The target is a DUF6894 domain-containing protein from the bacterium Bosea, and the sequence shown may be just one domain of it.

Target sequence: MPRFFITSDDGNGAVSHDGPVEFPDRNTATRDAQSSLADVAREKLPGVRRFKSSVKVDDEAGDEVYRASLEFKGQTGAEIRMAADESSDEADRAADDVAASLRSKPS

The binder is a 116-residue nanobody, with this starting sequence: QVQLVESGGGLVRTGGSLRLSCAASGSISGISPMKWYRQAPGLQREWIATIFSSGYTNYASSVEGRFTGSRENEETVYLYLNNLEPEDTAVYYCEVYIFFSGRSYWGQGTQVTVSS

Computed backbone of the complex, before any changes:
Amino acid sequence: MPRFFITSDDGNGAVSHDGPVEFPDRNTATRDAQSSLADVAREKLPGVRRFKSSVKVDDEAGDEVYRASLEFKGQTGAEIRMAADESSDEADRAADDVAASLRSKPS
Amino acid sequence: QVQLVESGGGLVRTGGSLRLSCAASGSISGISPMKWYRQAPGLQREWIATIFSSGYTNYASSVEGRFTGSRENEETVYLYLNNLEPEDTAVYYCEVYIFFSGRSYWGQGTQVTVSS
């Protein structure tokens, strides 16, 4: 069976297998790599607000066969409101700064 | 934490059948391949089957046609041992590769004994 080198990262740093992994062909290696990303997402999501994961498959010749990544970012309603308030406050502060700059201009 | 448990071993007569299982528990994501090995007393460990998450399977010639591997779900694989012979007596192990740990994990094994 052909052999492949797997590199994966679940957000805690890239990890490589100690040696090649056998798959019957590149399509199987690709499908199993894709499935592994879905599995990691299922395991991680109940406990995190964000994560990024990736997988990369190379053949024995060193040619890249496949790469994929997933990124998740969730926000609570409070976080959404806080971001909206901060954006509004920043705009108000910028307008106030402009107004203050015009009034403080010496003659 | 990954934990692997093989079960289903036992004593059986020549010509009999057994079903072994390998169940993974804990945070087990990205399992493929899953492999079965066996080790008879005084011999080196022998690879016998590989089951991929895609469903593809591969067998050693010594067991092809008699043993069938299958994946029940993301956590459990079976090895059906048919037409057993005394030479099949061994401790049977499963090994799983986990993509995101980059390492393989082994179970403790289950004993299969085939009497004449």
């Amino acid at each position: 069976m052909p052999r492949f080198f797997i590199t994966s990262d679940d957000g805690n740093g890239a990890v490589s297998h100690d040696g090649p992994v056998e798959f019957p062909d590149r399509n199987t290696a690709t499908r199993d790599a894709q499935s592994s990303l879905a599995d990691v997402a299922r395991e991680k999501l109940p406990g995190v607000r964000r994560f990024k994961s990736s997988v990369k498959v190379d053949d024995e010749a060193g040619d890249e066969v496949y790469r994929a990544s997933l990124e998740f970012k969730g926000q609570t309603g409070a976080e959404i409101r806080m971001a909206a308030d901060e954006s509004s406050d920043e705009a108000d502060r910028a307008a106030d700064d402009v107004a203050a700059s015009l009034r403080s201009k010496p003659s | 934490q990954v934990q692997l448990v093989e079960s289903g071993g036992g004593l059986v007569r020549t010509g009999g059948s057994l079903r072994l299982s390998c169940a993974a528990s804990g945070s087990i994501s990205g399992i493929s391949p899953m492999k079965w090995y066996r080790q008879a007393p005084g011999l080196q460990r022998e690879w016998i089957a590989t089951i991929f998450s895609s469903g593809y399977t591969n067998y050693a010639s010594s067991v092809e046609g008699r043993f069938t591997g299958s994946r029940e779900n993301e956590e459990t694989v079976y090895l059906y041992l048919n037409n057993l012979e005394p030479e099949d007596t061994a401790v049977y192990y499963c090994e799983v590769y986990i993509f995101f740990s980059g390492r393989s994990y082994w179970g403790q094994g289950t004993q299969v004994t085939v009497s004449s």

Numbering is sequential along each chain, with no antibody scheme. The site on the target spans an acidic helix face (Asp32, Ser36, Asp39, Glu43), the neighbouring strands (Ile6, Ser8, Val55) and loop residues such as His17, Val21 and Phe23. All structures and binding outcomes here come from computation, and none has been measured. Each round alters the parent sequence, meaning the best design so far, and changes are kept only if they improve on it.

## Round 1: F100Y

The binder's Phe100, in CDR3, rests against target Ser8, Asp9, Asp10, Ser36, Leu37, Val40 and Ser54. Judged against the parent sequence, F100Y confers greatly diminished predicted binding. The variant has no reliable pose. The ring is closely surrounded, so an added hydroxyl may find neither room nor a hydrogen-bonding partner.

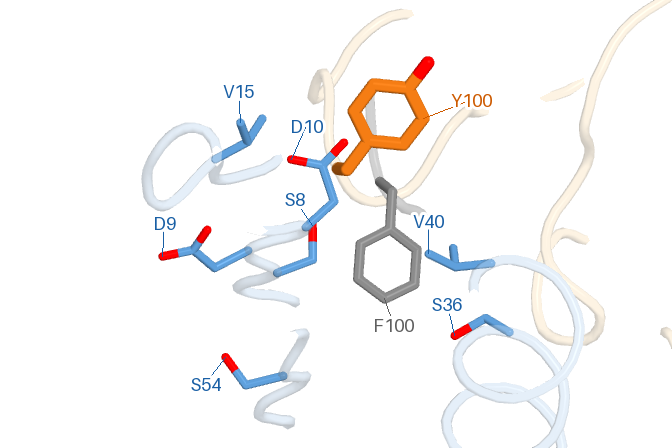
F100Y overlaid on the parent's pose near target Ser8, Asp10, Ser36 and Val40, with the old side chain gray, the new one orange and target residues blue. Only one of the repeated predictions is pictured each time, with dashes for its possible hydrogen bonds; only those that persist from model to model count as bonds in the text.

## Round 2: Y97F

Tyr97, also in CDR3, lies against target His17 and Val21. Predicted binding after Y97F remains comparable, so Tyr97 stays. Phe97 keeps both contacts and adds target Ile6, while the binder's Asn58 leaves target Met1 and its Glu74 meets target Asp39. The hydroxyl appears to contribute little.

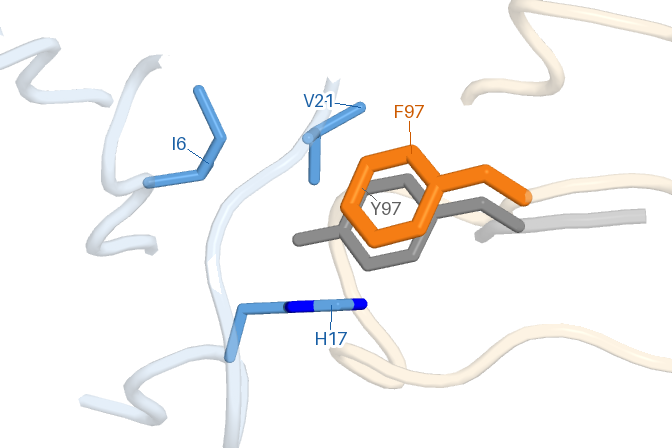
Y97F with target Ile6, His17 and Val21.

## Round 3: S53N

Ser53, in CDR2, hydrogen-bonds to target Asp32. S53N is expected to weaken binding severely. No trustworthy placement emerges. Asparagine can also donate hydrogen bonds, so the likelier trouble is its extra bulk so close to the helix.

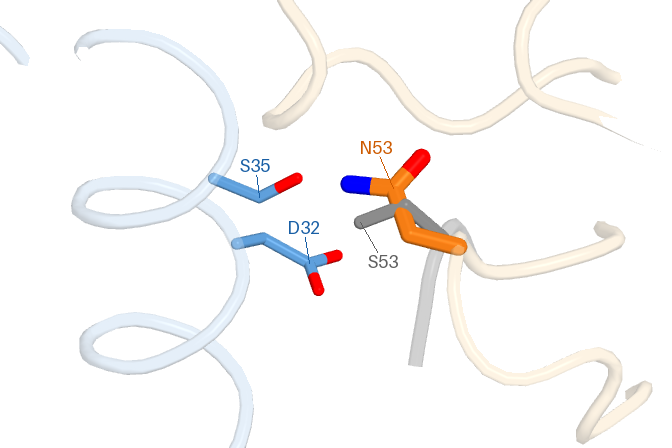
S53N overlaid on the parent's pose, with target Asp32 and Ser35.

## Round 4: F99I

Phe99, in CDR3, touches target Ile6, Phe23, Asp32, Ala33, Ser36 and Val55, and its backbone hydrogen-bonds to target Ser8. Of the parent sequence and the F99I variant, the better predicted binder is the variant, and the change is carried forward.

Ile99 retains only Ile6, Ser36 and the Ser8 bond, and the binder's Tyr97 loses target His17. However, the binder's Gly102 gains a backbone-to-backbone hydrogen bond with target Asp18. A smaller hydrophobic side chain may let CDR3 settle more comfortably, even though it touches less.

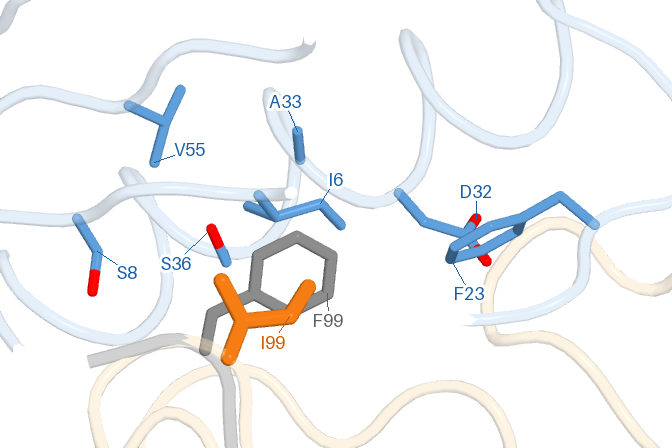
F99I with target Ile6, Ser8, Phe23, Ser36 and Val55.

## Round 5: F52R and G102D

Phe52, in CDR2, covers target Met1, Glu22, Phe23, Pro24 and Thr28, while Gly102 makes the backbone bond to target Asp18. For the variant with F52R and G102D, predicted affinity falls steeply. Its pose is unresolved. Arginine would put a charge on a largely nonpolar patch, and aspartate would sit near the like-charged Asp18, so either could be responsible.

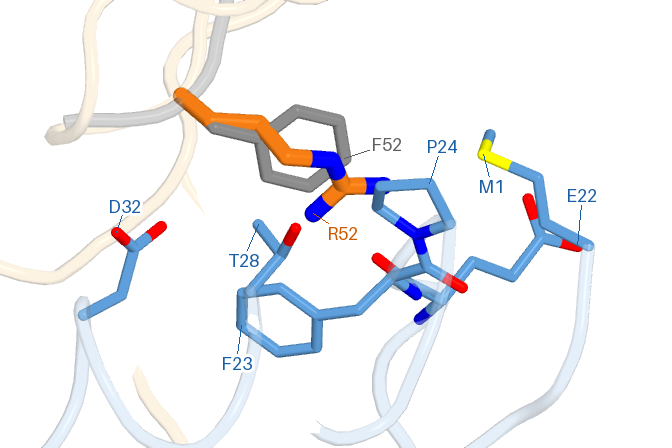
F52R overlaid on the parent's pose, with target Met1, Glu22, Phe23, Pro24 and Thr28.

## Round 6: S53A

In the parent sequence, Ser53 hydrogen-bonds to target Asp32 through both backbone and side chain. Judged against that parent, S53A confers improved predicted binding and is kept.

Ala53 preserves the backbone bond and sets its methyl group against Asp32. Elsewhere, the binder's Ser29 gains contact with target Val40, and its Glu74 forms a salt bridge with target Arg42. Taken with S53N, this suggests that small size matters more here than a side-chain hydrogen bond.

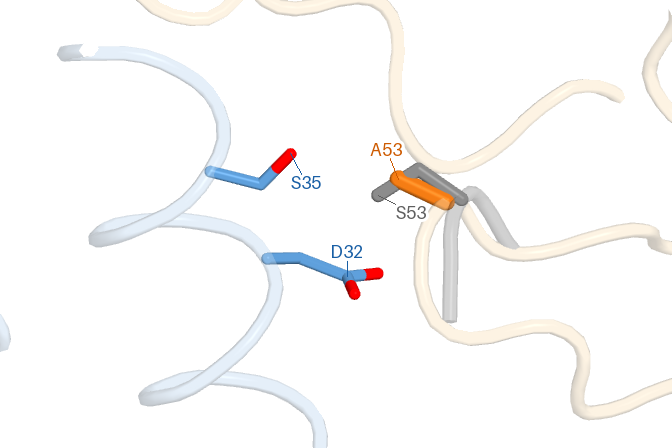
S53A with target Asp32 and Ser35.

## Round 7: S29D and F52D

Ser29, in CDR1, touches target Val40 and hydrogen-bonds to target Glu43, while Phe52 covers target Met1, Phe23, Pro24 and Thr28. Modelled binding after S29D and F52D deteriorates sharply.

Asp29 only grazes target Asp39, Asp52 forms a salt bridge with target Arg31, and the nanobody shifts. Its Pro33 trades target Val21 for Thr28 and Asp32, and its Gly30 loses a backbone bond to Asp39. The salt bridge apparently cannot offset losing the aromatic packing and bringing negative charge to an acidic helix, though the two changes cannot be separated.

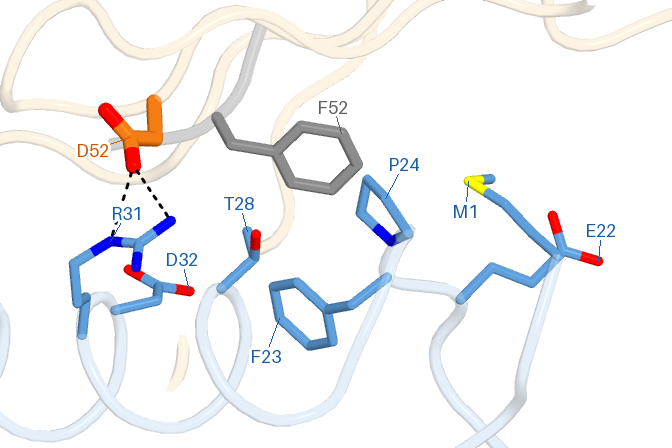
F52D with target Phe23, Pro24, Thr28 and Arg31.

## Round 8: S29P

Ser29, with its Val40 contact and Glu43 hydrogen bond on the target, now changes alone. S29P is expected to weaken binding greatly. Pro29 lies against target Asp39, Val40 and Glu43, but the hydrogen bond is gone. Proline has neither a hydroxyl nor a backbone NH to donate, and it may also constrain CDR1 awkwardly.

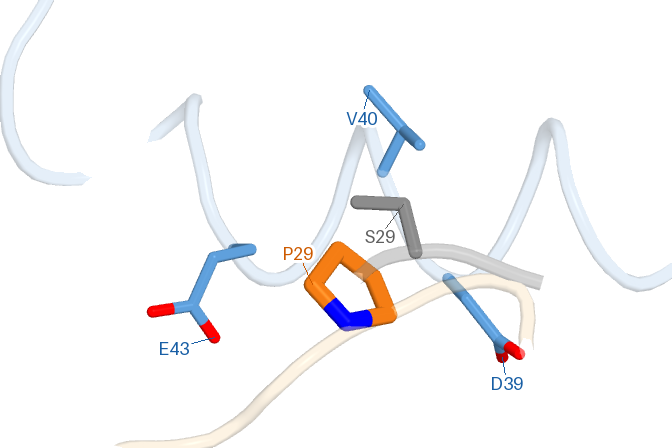
S29P with target Asp39, Val40 and Glu43.

## Round 9: G102A

Gly102 meets the target through its backbone bond to Asp18. Between the parent sequence and the G102A variant, the better predicted binder is the parent, by a wide margin. Ala102 touches target Val15 and His17, and the binder's Phe100 gains target Leu37, but the Asp18 bond disappears. That bond may depend on a close approach or backbone shape that glycine allows.

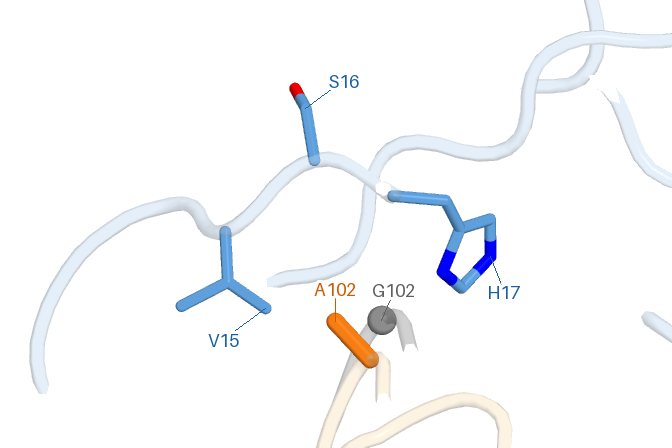
G102A with target Val15, Ser16 and His17.

## Round 10: G30L and Y97N

Gly30, in CDR1, makes a backbone hydrogen bond to target Asp39, and Tyr97 rests on target Val21. With G30L and Y97N, computed affinity drops far below the parent's. No dependable pose is found. Leucine could crowd the helix and asparagine gives up a ring against a nonpolar residue, but the share of each is unknown.

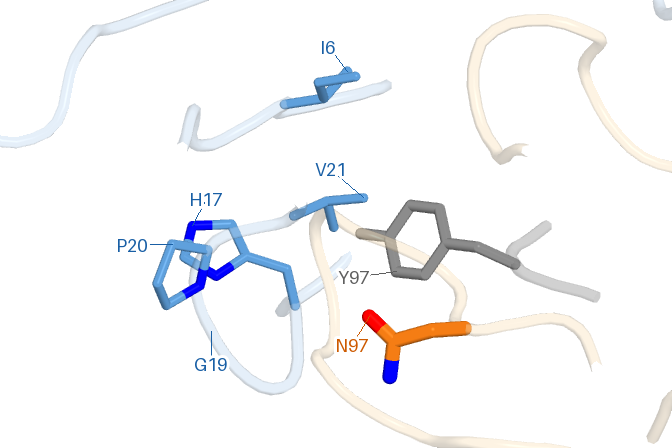
Y97N overlaid on the parent's pose, with target Ile6, His17 and Val21.

## Round 11: G30Y

Here Gly30, the backbone partner of target Asp39, is the only residue replaced. Relative to the parent sequence, G30Y confers much weaker predicted binding. The complex has no reliable arrangement. A large ring probably cannot fit where CDR1 runs so close to the helix.

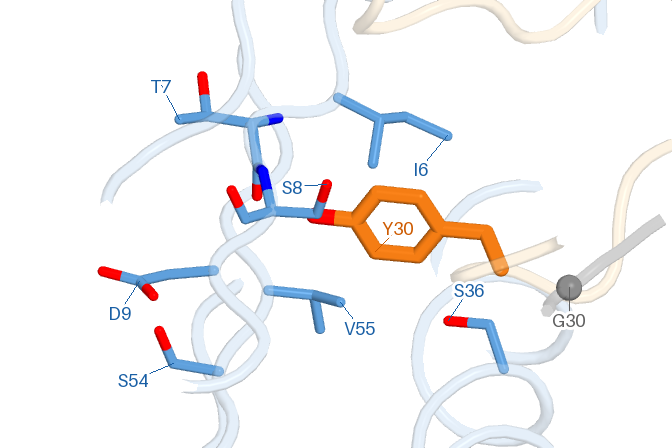
G30Y overlaid on the parent's pose, with target Ile6, Ser8, Ser36 and Val55.

## Round 12: G30Y and I31R

Gly30 bonds to target Asp39, which the neighbouring Ile31 only brushes. Predicted binding after G30Y and I31R deteriorates badly. Again the pose is uncertain. Arginine might complement the acidic helix, but it does not rescue Tyr30, and its own effect remains unknown.

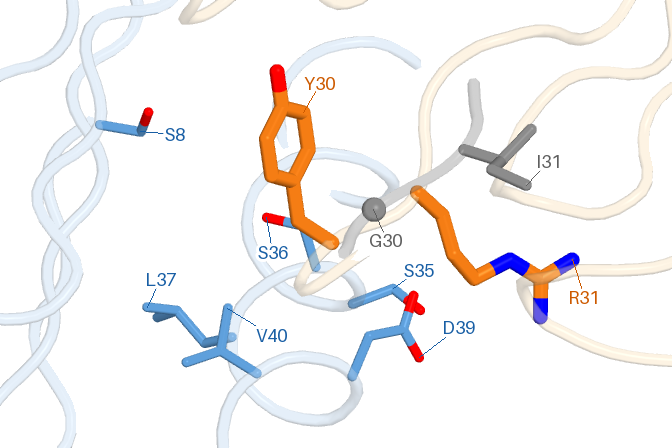
G30Y and I31R overlaid on the parent's pose, with target Ser35, Ser36, Asp39 and Val40.

## Round 13: I28F and I99V

Ile28, in CDR1, scarcely reaches target Glu43, whereas Ile99 touches target Ile6 and Ser36 and bonds through its backbone to Ser8. Together, I28F and I99V are expected to weaken binding drastically. The pose is too doubtful to show whether added bulk in CDR1 or reduced bulk in CDR3 is responsible.

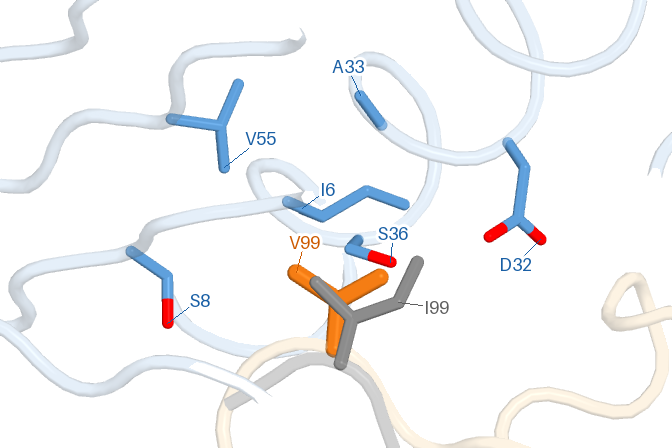
I99V with target Ile6, Ser8, Ser36 and Val55.

## Round 14: G30S

Gly30, bonded to target Asp39, now receives a small polar side chain. Of the parent sequence and the G30S variant, the parent is by far the better predicted binder. Even serine leaves no convincing pose. Every replacement tried here fares poorly, suggesting that the position needs glycine's flexibility or its lack of a side chain.

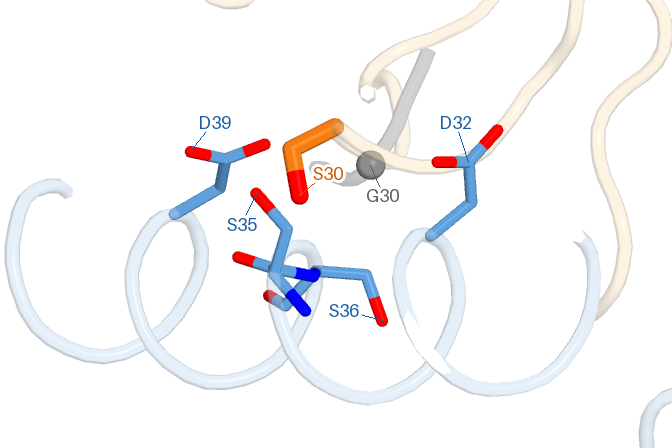
G30S overlaid on the parent's pose, with target Asp32, Ser35, Ser36 and Asp39.

## Round 15: I99V

Ile99, lying against target Ile6 and Ser36, is shortened by one carbon on its own. For the I99V variant, predicted affinity falls a long way. Val99 keeps Ser36 and the backbone bond to target Ser8 but loses Ile6, and the binder's Gly30 loses its bond to target Asp39.

Isoleucine seems to be the right size, with valine too short and phenylalanine bulkier than ideal. This change alone could account for round 13.

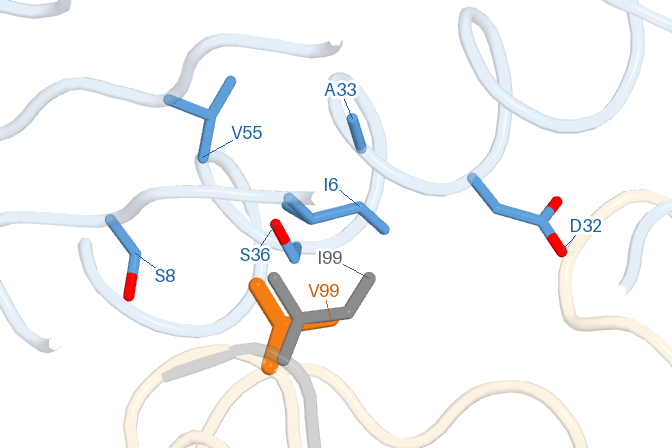
I99V with target Ile6, Ser8, Ala33 and Ser36.

## Round 16: F52N

Phe52 spreads over target Met1, Phe23, Pro24 and Thr28. Judged against the parent sequence, F52N confers severely diminished predicted binding. The variant cannot be placed with confidence. A small polar amide is probably a poor substitute for a ring on this patch, consistent with the paired changes that put arginine or aspartate here.

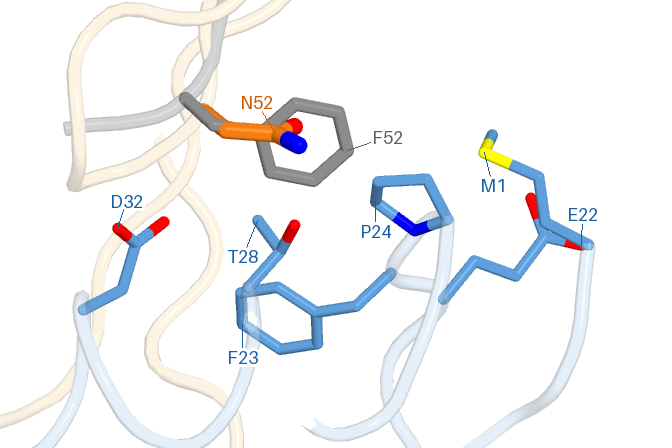
F52N overlaid on the parent's pose, with target Met1, Phe23, Pro24 and Thr28.

## Round 17: I28N and Y56P

Ile28 makes only glancing contact with target Glu43, and Tyr56, in CDR2, leans on target Pro24. Predicted binding after I28N and Y56P improves, and both are kept.

Asn28 remains marginal to the interface, while Pro56 touches target Thr28. The binder's Ser29 gains contact with target Asp39, and its Ser54 with target Arg31. Proline may steady CDR2, and asparagine may suit the polar edge of the site, but neither can be credited alone.

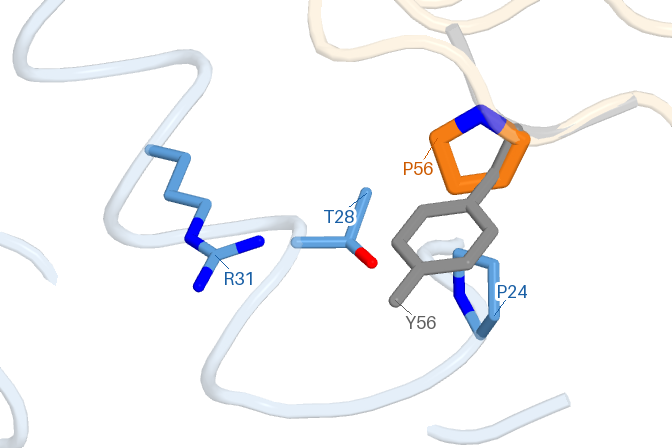
Y56P with target Pro24, Thr28 and Arg31.

## The resulting design

The best design carries I28N, S53A, Y56P and F99I. It is predicted to bind far better than the starting nanobody, with moderate confidence in the modelled interface.

Final sequence: QVQLVESGGGLVRTGGSLRLSCAASGSNSGISPMKWYRQAPGLQREWIATIFASGPTNYASSVEGRFTGSRENEETVYLYLNNLEPEDTAVYYCEVYIIFSGRSYWGQGTQVTVSS

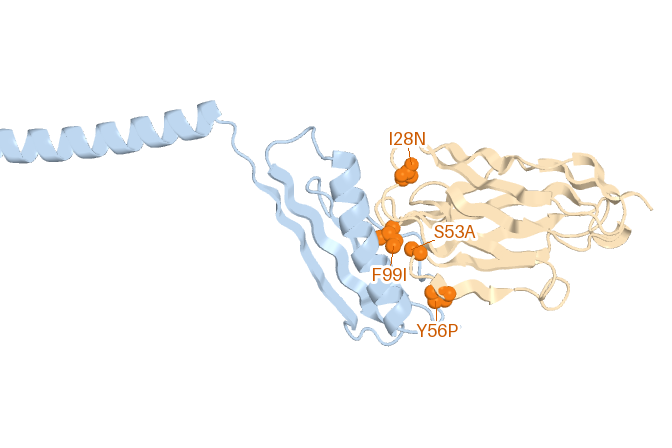
The whole final complex, with the target pale blue, the binder pale orange and side chains that differ from the start as orange spheres.

## What this target wants

Along the target's acidic helix, the predictions favor small binder residues that allow close hydrogen bonding: serine at 29 for Glu43, glycine at 30 for Asp39, and alanine at 53 for Asp32, which the binder's Ser32 and Ser54 also engage.

On the nonpolar surfaces, they favor closely fitted hydrophobic side chains: phenylalanine at 52 over target Phe23 and Pro24, isoleucine at 99 against target Ile6, and phenylalanine at 100 between strand and helix. Either tyrosine or phenylalanine serves at 97. Glycine at 102 preserves the backbone bond to target Asp18, which also forms a salt bridge with the binder's Arg103. Asn28 and Pro56 are supported only as a pair.

The predictions argue against side chains at binder positions 30 and 102, proline at 29, extra bulk at 53, polar replacements at 52, valine at 99 and a hydroxyl on the ring at 100. Throughout, they favor good fit and intact hydrogen bonds from the backbone over simply touching more of the target.